The target is a DUF4440 domain-containing protein from the Terrabacteria group: MNNSVEEVREVLERYIKGTYTADIPMLESVFHIEARMTGYLGDQLLIGTPAPFIEDMGSQASMKEQGIPYQAEVRDVEVNGSVAKATVHETGFRGSAELVDHFHLLCENGEWKIISKTFTTIG

The starting design is an 86-residue minibinder: GRLKVLEEYDFRFEVDGIVVAVGDGYVAIRRKDGISNVKATQEGEDEISLDVRTRIPISEETAERIARELSERTGLKVRIRVHRLR

Folding the sequences together gives this model.
């Protein structure tokens, strides 16, 4: 039986864990190959794909290795058939950033994957 | 996605500009400008297959080299099938 809300939540929890631990294969597993990431880190507009984010996360010690108190929470999961949206609220990204991520996901061949992340800095 | 037989491995290597990484039971195959979706299946006790959906141009020779390197590092028989998207 499909529990699509639980499946979408698992994908986002995997995104959060992969980000915290800089687990590159785990991070890659959550994204559709056509996914886009667009938003504001501080005042800087970033427009692109997940690949530069994944490469950046792997370029230095993870937040877990550094002991950074990163936290994130999955909110507002909504699933309609084979598409979904959700919000992730992040605190302590790389020590200090507070972010809100708006995700869209789709289910393709039985697998939920992130197709869009639009994000902004709120603290 | 995740295979238990791969959970003990944490390594990466590069072939022809393609980064291959294994961690926490997952396999990633990517470049700076693109990722792949990799479906790993255990075919037998010591054998896995990887079905790679990607826009990355991976030649048969490159795929064979990736599979060989994965086999050398894990001791598993590794087969890769690349499904290139346009």
């Amino acid at each position: 039986m499909n529990n699509s809300v639980e499946e979408v939540r698992e994908v986002l929890e995997r995104y959060i864990k992969g980000t915290y631990t800089a687990d590159i294969p785990m991070l890659e597993s959550v994204f559709h190959i056509e996914a886009r990431m667009t938003g504001y880190l501080g005042d800087q507009l970033l427009i692109g794909t997940p690949a530069p984010f994944i490469e950046d996360m792997g370029s230095q010690a993870s937040m877990k290795e550094q002991g950074i108190p990163y936290q994130a929470e999955v909110r507002d999961v909504e699933v309609n058939g084979s598409v979904a949206k959700a919000t992730v609220h992040e605190t302590g990204f790389r020590g200090s950033a507070e972010l809100v991520d708006h995700f869209h996901l789709l289910c393709e061949n039985g697998e939920w994957k992130i197709i869009s992340k639009t994000f902004t800095t709120i603290g | 996605g995740r295979l238990k037989v791969l959970e003990e491995y944490d390594f990466r290597f590069e072939v022809d500009g393609i980064v291959v990484a294994v961690g926490d039971g997952y396999v990633a195959i990517r470049r700076k400008d693109g990722i792949s979706n990799v479906k790993a299946t255990q075919e037998g006790e010591d054998e896995i297959s990887l079905d790679v959906r990607t826009r990355i141009p991976i030649s048969e020779e490159t795929a064979e080299r990736i599979a060989r390197e994965l086999s050398e590092r894990t001791g598993l028989k590794v087969r890769i099938r690349v499904h290139r998207l346009r």

The site on the target includes a helical surface where nonpolar Ile24, Pro25, Met26, Ala51 and Ile54 lie among charged Arg14, Glu28 and Glu55. It continues over a loop, Phe31 to Glu34, and onto strands bearing Glu108, Glu111 and Lys113.

All structures and binding effects described here are computed, not measured. Each design makes replacements in the parent, meaning the best binder so far, and these carry forward only if the design outperforms it.

## Design 1: R53S

Arg53, on the binder's fifth strand, forms a salt bridge with target Glu108. What happens when it becomes serine?

Prediction: The design underperforms in silico. Ser53 only grazes target Ile33, and losing the charge pair is the likely cost.

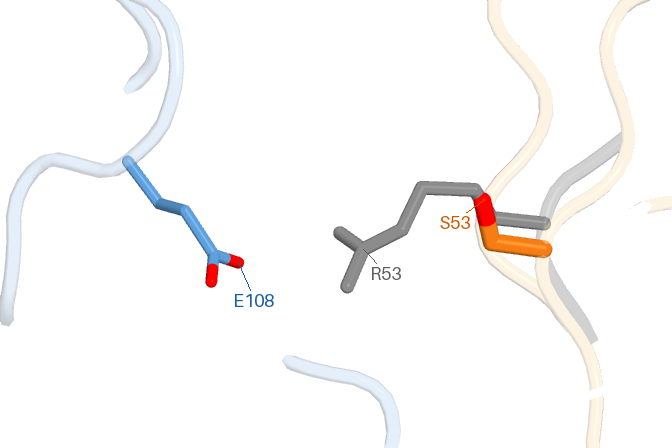
R53S beside target Glu108, with the old side chain gray, the new one orange and the target blue. Each close-up shows one of several predicted models, with close polar atoms joined by dashes; the discussion ignores those that don't recur across predictions.

## Design 2: Y26L and D33K

Tyr26, on the binder's third strand, rests against target Arg14, Pro25, Met26 and Ser29, while its loop residue Asp33 brushes target Thr49 and Ala51. How do leucine and lysine fare in their places?

Prediction: Computed affinity falls sharply, and no reliable binding arrangement emerges. Leucine may cover this patch less well than a flat ring, though the charge reversal could also contribute.

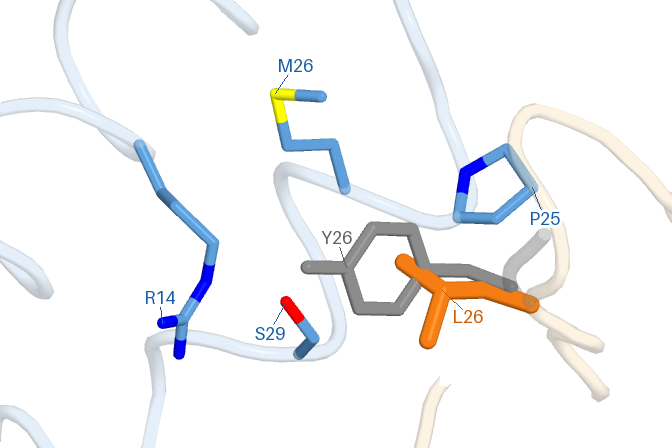
Y26L with target Arg14, Pro25, Met26 and Ser29.

## Design 3: A28S and N37R

The binder's third-strand Ala28 sits against target Pro25 and Glu28. Its fourth-strand Asn37 hydrogen-bonds to the backbone of target Phe31 and touches target Ile33 and Lys113. What follows from enlarging both?

Prediction: The pair is predicted to be severely damaging, leaving the binder's placement uncertain. Serine's hydroxyl may crowd a snug contact, and arginine may overshoot the backbone that asparagine reaches.

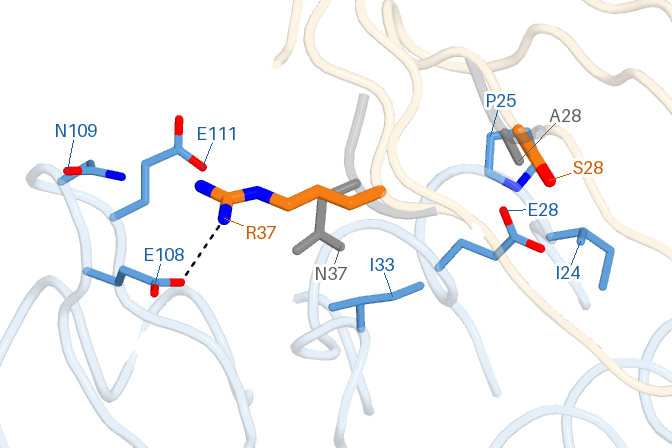
A28S and N37R with target residues including Pro25, Glu28, Ile33 and Glu108.

## Design 4: D24E and I35L

In the binder's loops, Asp24 touches target Met26 near the like-charged Asp23, and Ile35 nestles among target Glu28, Phe31, Ile33 and Ala51. What do two chemically conservative replacements do?

Prediction: The design underperforms by a wide margin in silico. Glu24 gains a salt bridge to target Lys17 but stays close to target Asp23. Leu35 trades target Phe31 and Ile33 for Pro50, and binder Ile29 loses its backbone hydrogen bond to target Glu28. Leucine's different branching may unsettle the loop more than the new bridge can repay.

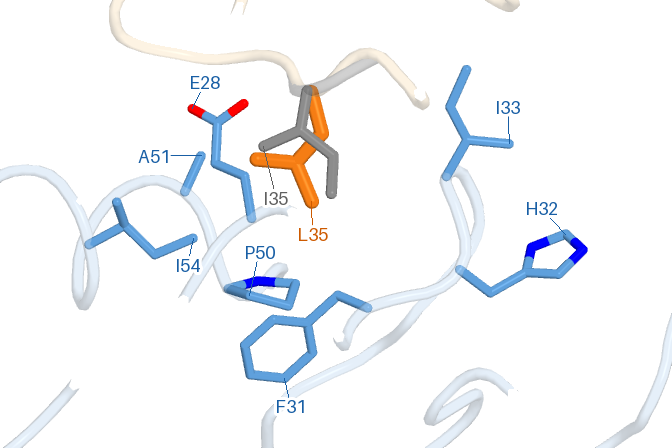
I35L with target residues including Glu28, Phe31, Ile33, Pro50 and Ala51.

## Design 5: R12E and D33A

Binder Arg12, on the first strand, just reaches target Gly58, and binder Asp33 skims target Thr49 and Ala51. What if one charge is reversed and the other removed?

Prediction: Modelled affinity drops steeply, with no dependable complex. Such faint original contacts do not explain the loss.

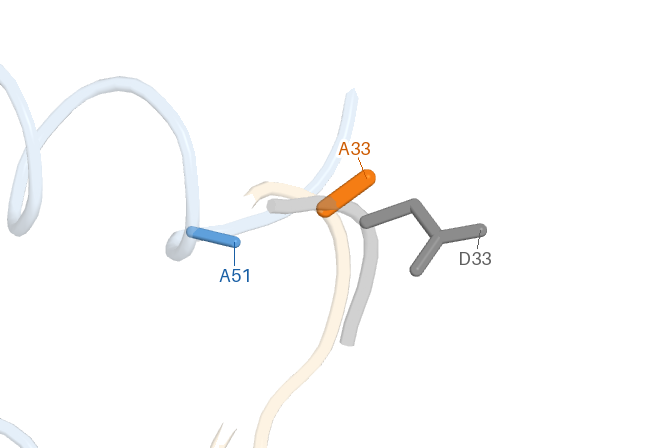
D33A beside target Ala51.

## Design 6: A28V and S36K

Binder Ala28 meets target Pro25 and Glu28, while Ser36, in a binder loop, lightly touches target Glu28 and Ile33. How does the interface respond to valine and lysine?

Prediction: Together they are predicted to be highly damaging, and the binder finds no convincing position. Valine's branched side chain may need more room than alanine leaves, although lysine's share is unknown.

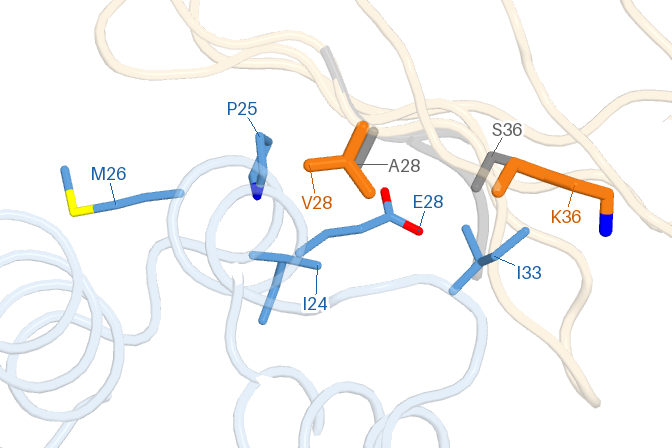
A28V and S36K laid onto the parent's pose, near target Pro25, Glu28 and Ile33.

## Design 7: D24N and R55S

Binder Asp24 lies against target Met26 and near target Asp23. In another binder loop, Arg55 forms a salt bridge with target Glu34. What comes of neutralizing both?

Prediction: Expected affinity falls a long way, and the complex is poorly defined. Any relief from repulsion at position 24 is perhaps outweighed by removing the arginine's bridge.

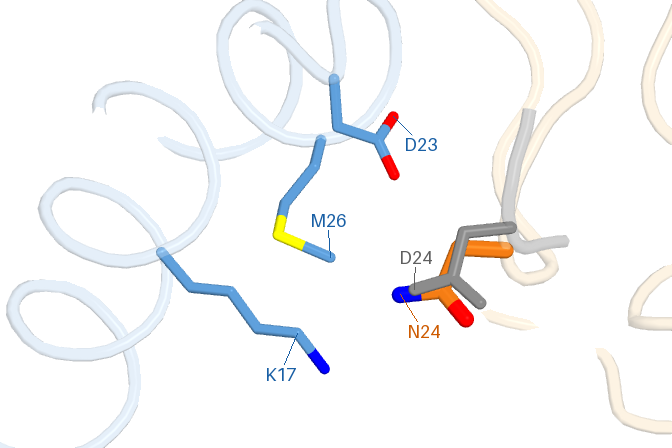
D24N with target Lys17, Asp23 and Met26.

## Design 8: A28K

Binder Ala28 presents only a methyl group to target Pro25 and Glu28. What does a long, positive lysine do beside that glutamate?

Prediction: This replacement alone is predicted to be very damaging, and no trustworthy arrangement results. The strand probably lies too close to the target helix to admit lysine, whatever its charge might offer.

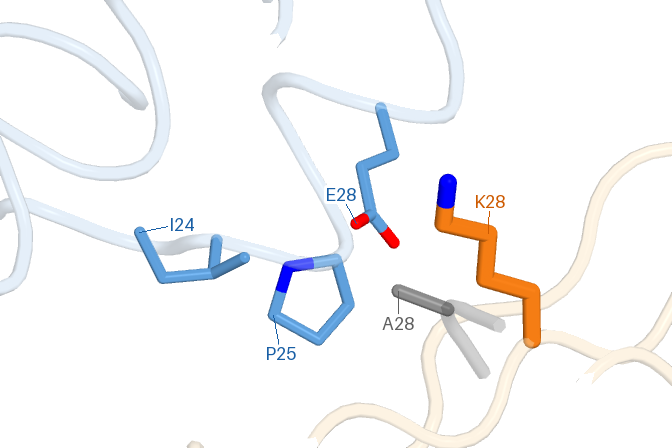
A28K with target Ile24, Pro25 and Glu28.

## Design 9: A21Y and Y26F

Ala21, on the binder's second strand, touches target Pro25, and binder Tyr26 covers target Arg14, Pro25, Met26 and Ser29. What happens when the first gains a ring and the second sheds its hydroxyl?

Prediction: The design outperforms in silico and becomes the parent. Tyr21 reaches target Ile24 as well as Pro25, Phe26 keeps the old ring's partners, and binder Arg30 gains a hydrogen bond to the backbone of target Ala51. Broader nonpolar coverage plausibly helps, though neither replacement can be credited alone.

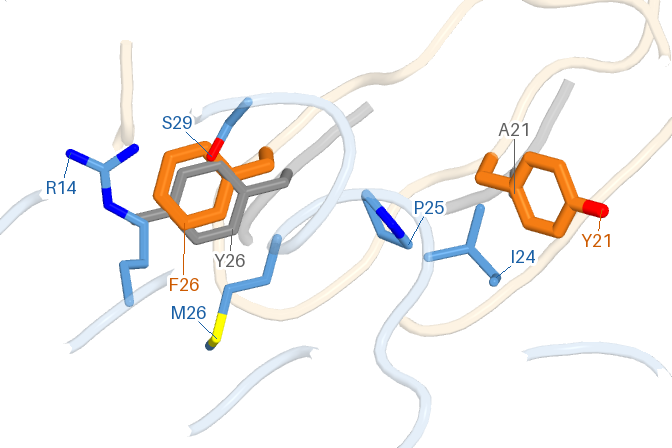
A21Y and Y26F with target Arg14, Ile24, Pro25, Met26 and Ser29.

## Design 10: K39R

Lys39, on the binder's fourth strand, makes only glancing contact with target Asn109 and Glu111. Does it matter which positive side chain sits here?

Prediction: Computed affinity rises, and K39R carries forward. Arg39 forms a salt bridge with target Glu111 and hydrogen-bonds to the backbone of target Asn109, although binder Ile35 loses contact with target Ile33. Arginine's broad guanidinium group probably lets it engage both partners at once.

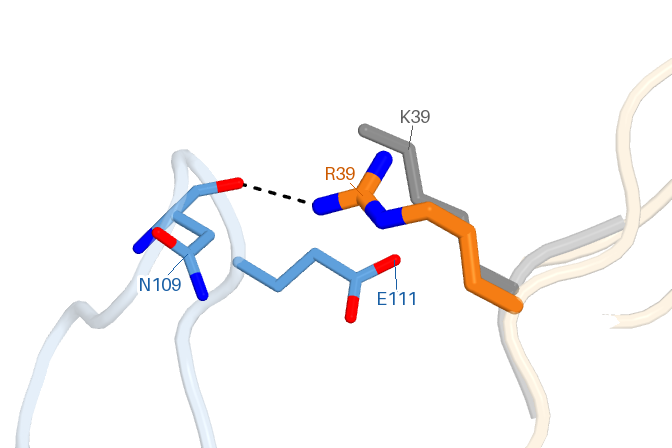
K39R with target Asn109 and Glu111.

## Design 11: V19E and G34K

The binder's second-strand Val19 has no lasting target contact, and its loop residue Gly34 grazes target Glu28 and Ala51. What is the effect of giving each a charge?

Prediction: The pair is predicted to be advantageous, making this the new parent. Binder Ile35 regains target Ile33, but Lys34 still only grazes the target, and Glu19 sits near the like-charged target Glu55. The new side chains' contacts do not explain the gain.

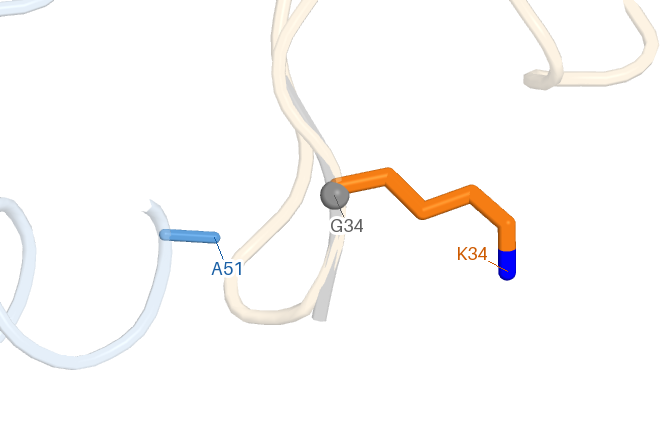
G34K beside target Ala51.

## Design 12: K34G and I35K

Binder Lys34 skims target Glu28 and Ala51, while its neighbour Ile35 fits among target Glu28, Phe31, Ile33 and Ala51. What if glycine returns and the lysine moves one place along?

Prediction: The design badly underperforms in silico, with no well-defined complex. A charge probably suits isoleucine's largely nonpolar niche poorly, and undoing G34K may add to the cost.

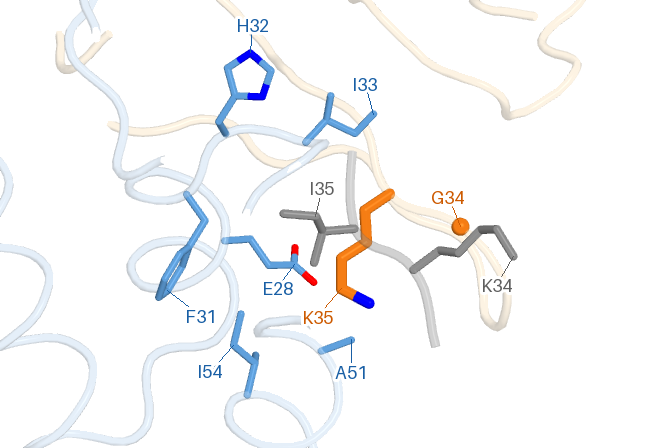
K34G and I35K with target residues including Glu28, Phe31, Ile33 and Ala51.

## Design 13: A28R and R55K

Binder Ala28 lies against target Pro25 and Glu28, and binder Arg55 pairs with target Glu34. How do arginine and lysine, respectively, serve here?

Prediction: Modelled affinity falls greatly, and the binder cannot be placed reliably. Lysine preserves the charge at position 55, so crowding at position 28 is the likelier cause, echoing A28K.

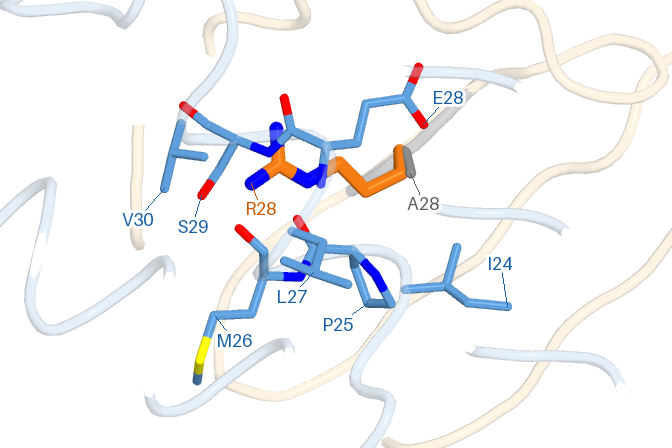
A28R laid onto the parent's pose, beside target Ile24 through Val30.

## Design 14: S36A and R53F

In the current parent, Ser36 makes a backbone hydrogen bond to target Glu28, and Arg53 bridges to target Glu108. What happens when both become nonpolar?

Prediction: The combination is predicted to be strongly damaging. Ala36 merely brushes target Glu28 and Ile33, and Phe53 scarcely reaches that isoleucine. Binder Gly1, Arg30 and Lys32 also lose contacts with target Glu111, Ile54 and Glu55, respectively. As with R53S, the missing salt bridge probably contributes.

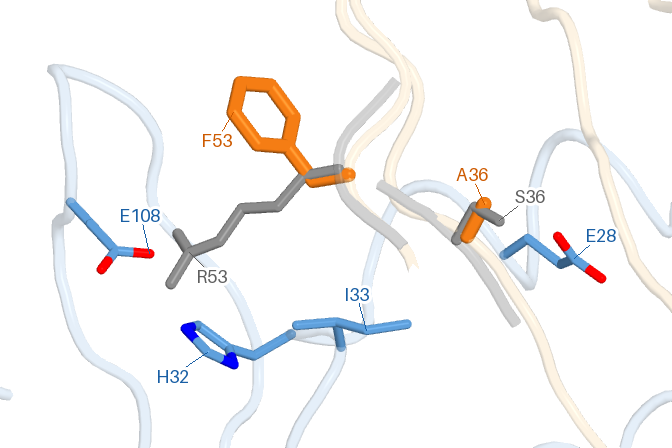
S36A and R53F with target Glu28, His32, Ile33 and Glu108.

## Design 15: F26I and I29K

On the binder's third strand, Phe26 spans target Arg14, Pro25, Met26 and Ser29, while Ile29 lightly touches target Glu28. What do isoleucine and lysine bring?

Prediction: Expected affinity falls heavily, and no clear binding arrangement appears. Isoleucine may lack the ring's reach, while lysine might disturb the strand itself.

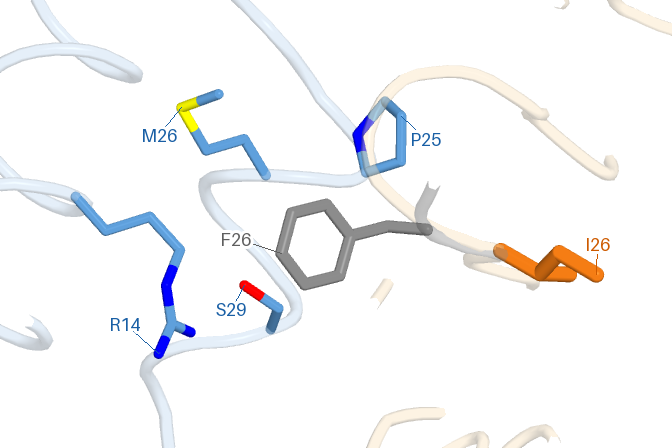
F26I laid onto the parent's pose, with target Arg14, Pro25, Met26 and Ser29.

## Design 16: D24N and F26L

Binder Asp24 touches target Met26 near the negative Asp23, and binder Phe26 covers target Arg14, Pro25, Met26 and Ser29. How does an amide at the first position combine with leucine at the second?

Prediction: This design underperforms in silico. Asn24 hydrogen-bonds to target Asp23, but Leu26 retains only target Pro25, and binder Gly1 and Ser36 lose their backbone hydrogen bonds to the target. The lost ring contacts seem to outweigh the new bond.

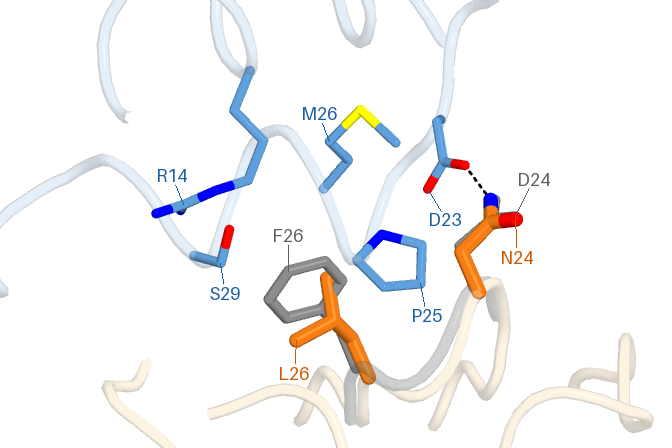
D24N and F26L with target Arg14, Asp23, Pro25, Met26 and Ser29.

## Design 17: N37R and R53Y

Binder Asn37 now hydrogen-bonds to the target backbone at Phe31 and Ile33 and touches target His32, Ile33 and Lys113. Binder Arg53 pairs with target Glu108. What results from arginine and tyrosine at these positions?

Prediction: The replacements are predicted to be severely damaging, with no credible complex. Both remove specific polar interactions, so either could be responsible.

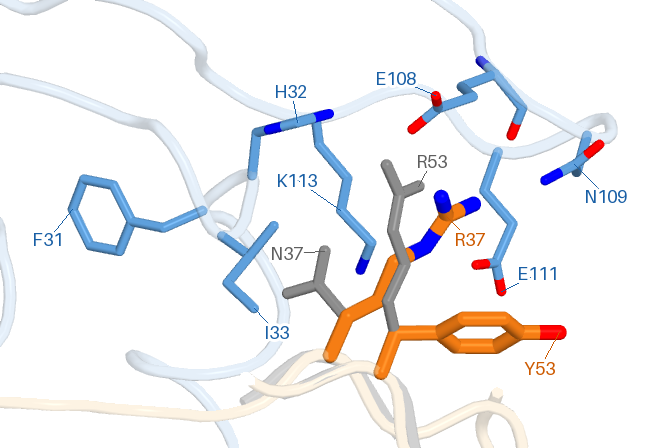
N37R and R53Y laid onto the parent's pose, near target Phe31, Ile33, Glu108 and Lys113.

## Design 18: G1Y and S36H

Binder Gly1, at the chain's tip, and Ser36, in a loop, make backbone hydrogen bonds to target Glu111 and Glu28, respectively. What changes when both carry rings?

Prediction: Computed affinity falls far below the parent's, and the binder's position is uncertain. Bulkier side chains may keep the backbone from approaching closely enough to bond.

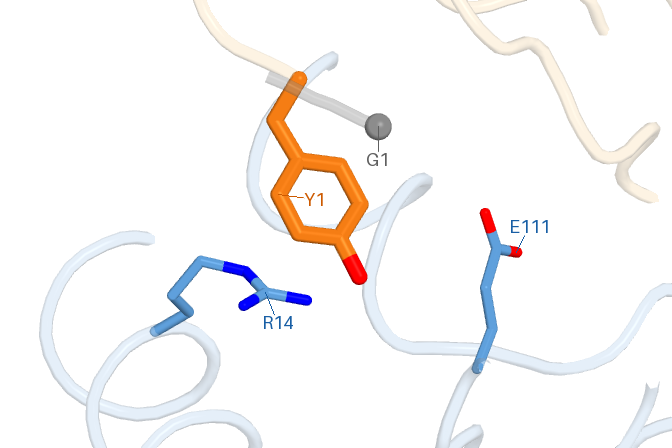
G1Y with target Arg14 and Glu111.

## What this target wants

Design 11 is the best overall, carrying V19E, A21Y, Y26F, G34K and K39R. It far outperforms the starting design in silico, and its interface is predicted with confidence.

Its sequence is: GRLKVLEEYDFRFEVDGIEVYVGDGFVAIRRKDKISNVRATQEGEDEISLDVRTRIPISEETAERIARELSERTGLKVRIRVHRLR

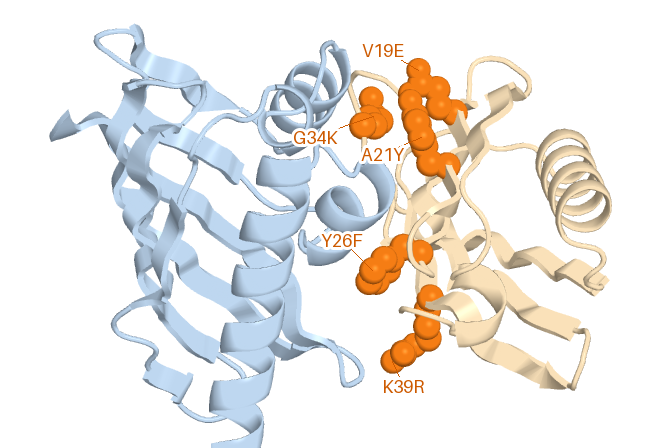
The final complex, with the target pale blue, the binder pale orange and side chains that differ from the start as orange spheres.

The predictions favor a binder that covers the target helix around Pro25 with aromatic rings at positions 21 and 26, alongside a small alanine at 28. They favor isoleucine at binder position 35, between target Phe31 and Ala51, and asparagine at 37, where a short amide can bond to the target loop's backbone. Around this centre, they favor binder arginines facing target glutamates: Arg30 with Glu28 and Glu55, Arg39 with Glu111, Arg53 with Glu108, and Arg55 with Glu34.

The same predictions argue against enlarging binder position 28, replacing the ring at 26 with an aliphatic side chain, putting charge at 35, adding bulk at 1, 36 or 37, or giving up the arginine bridges. The evidence is most direct at positions 28, 39 and 53, each changed alone; the other preferences rest on paired replacements or modelled contacts.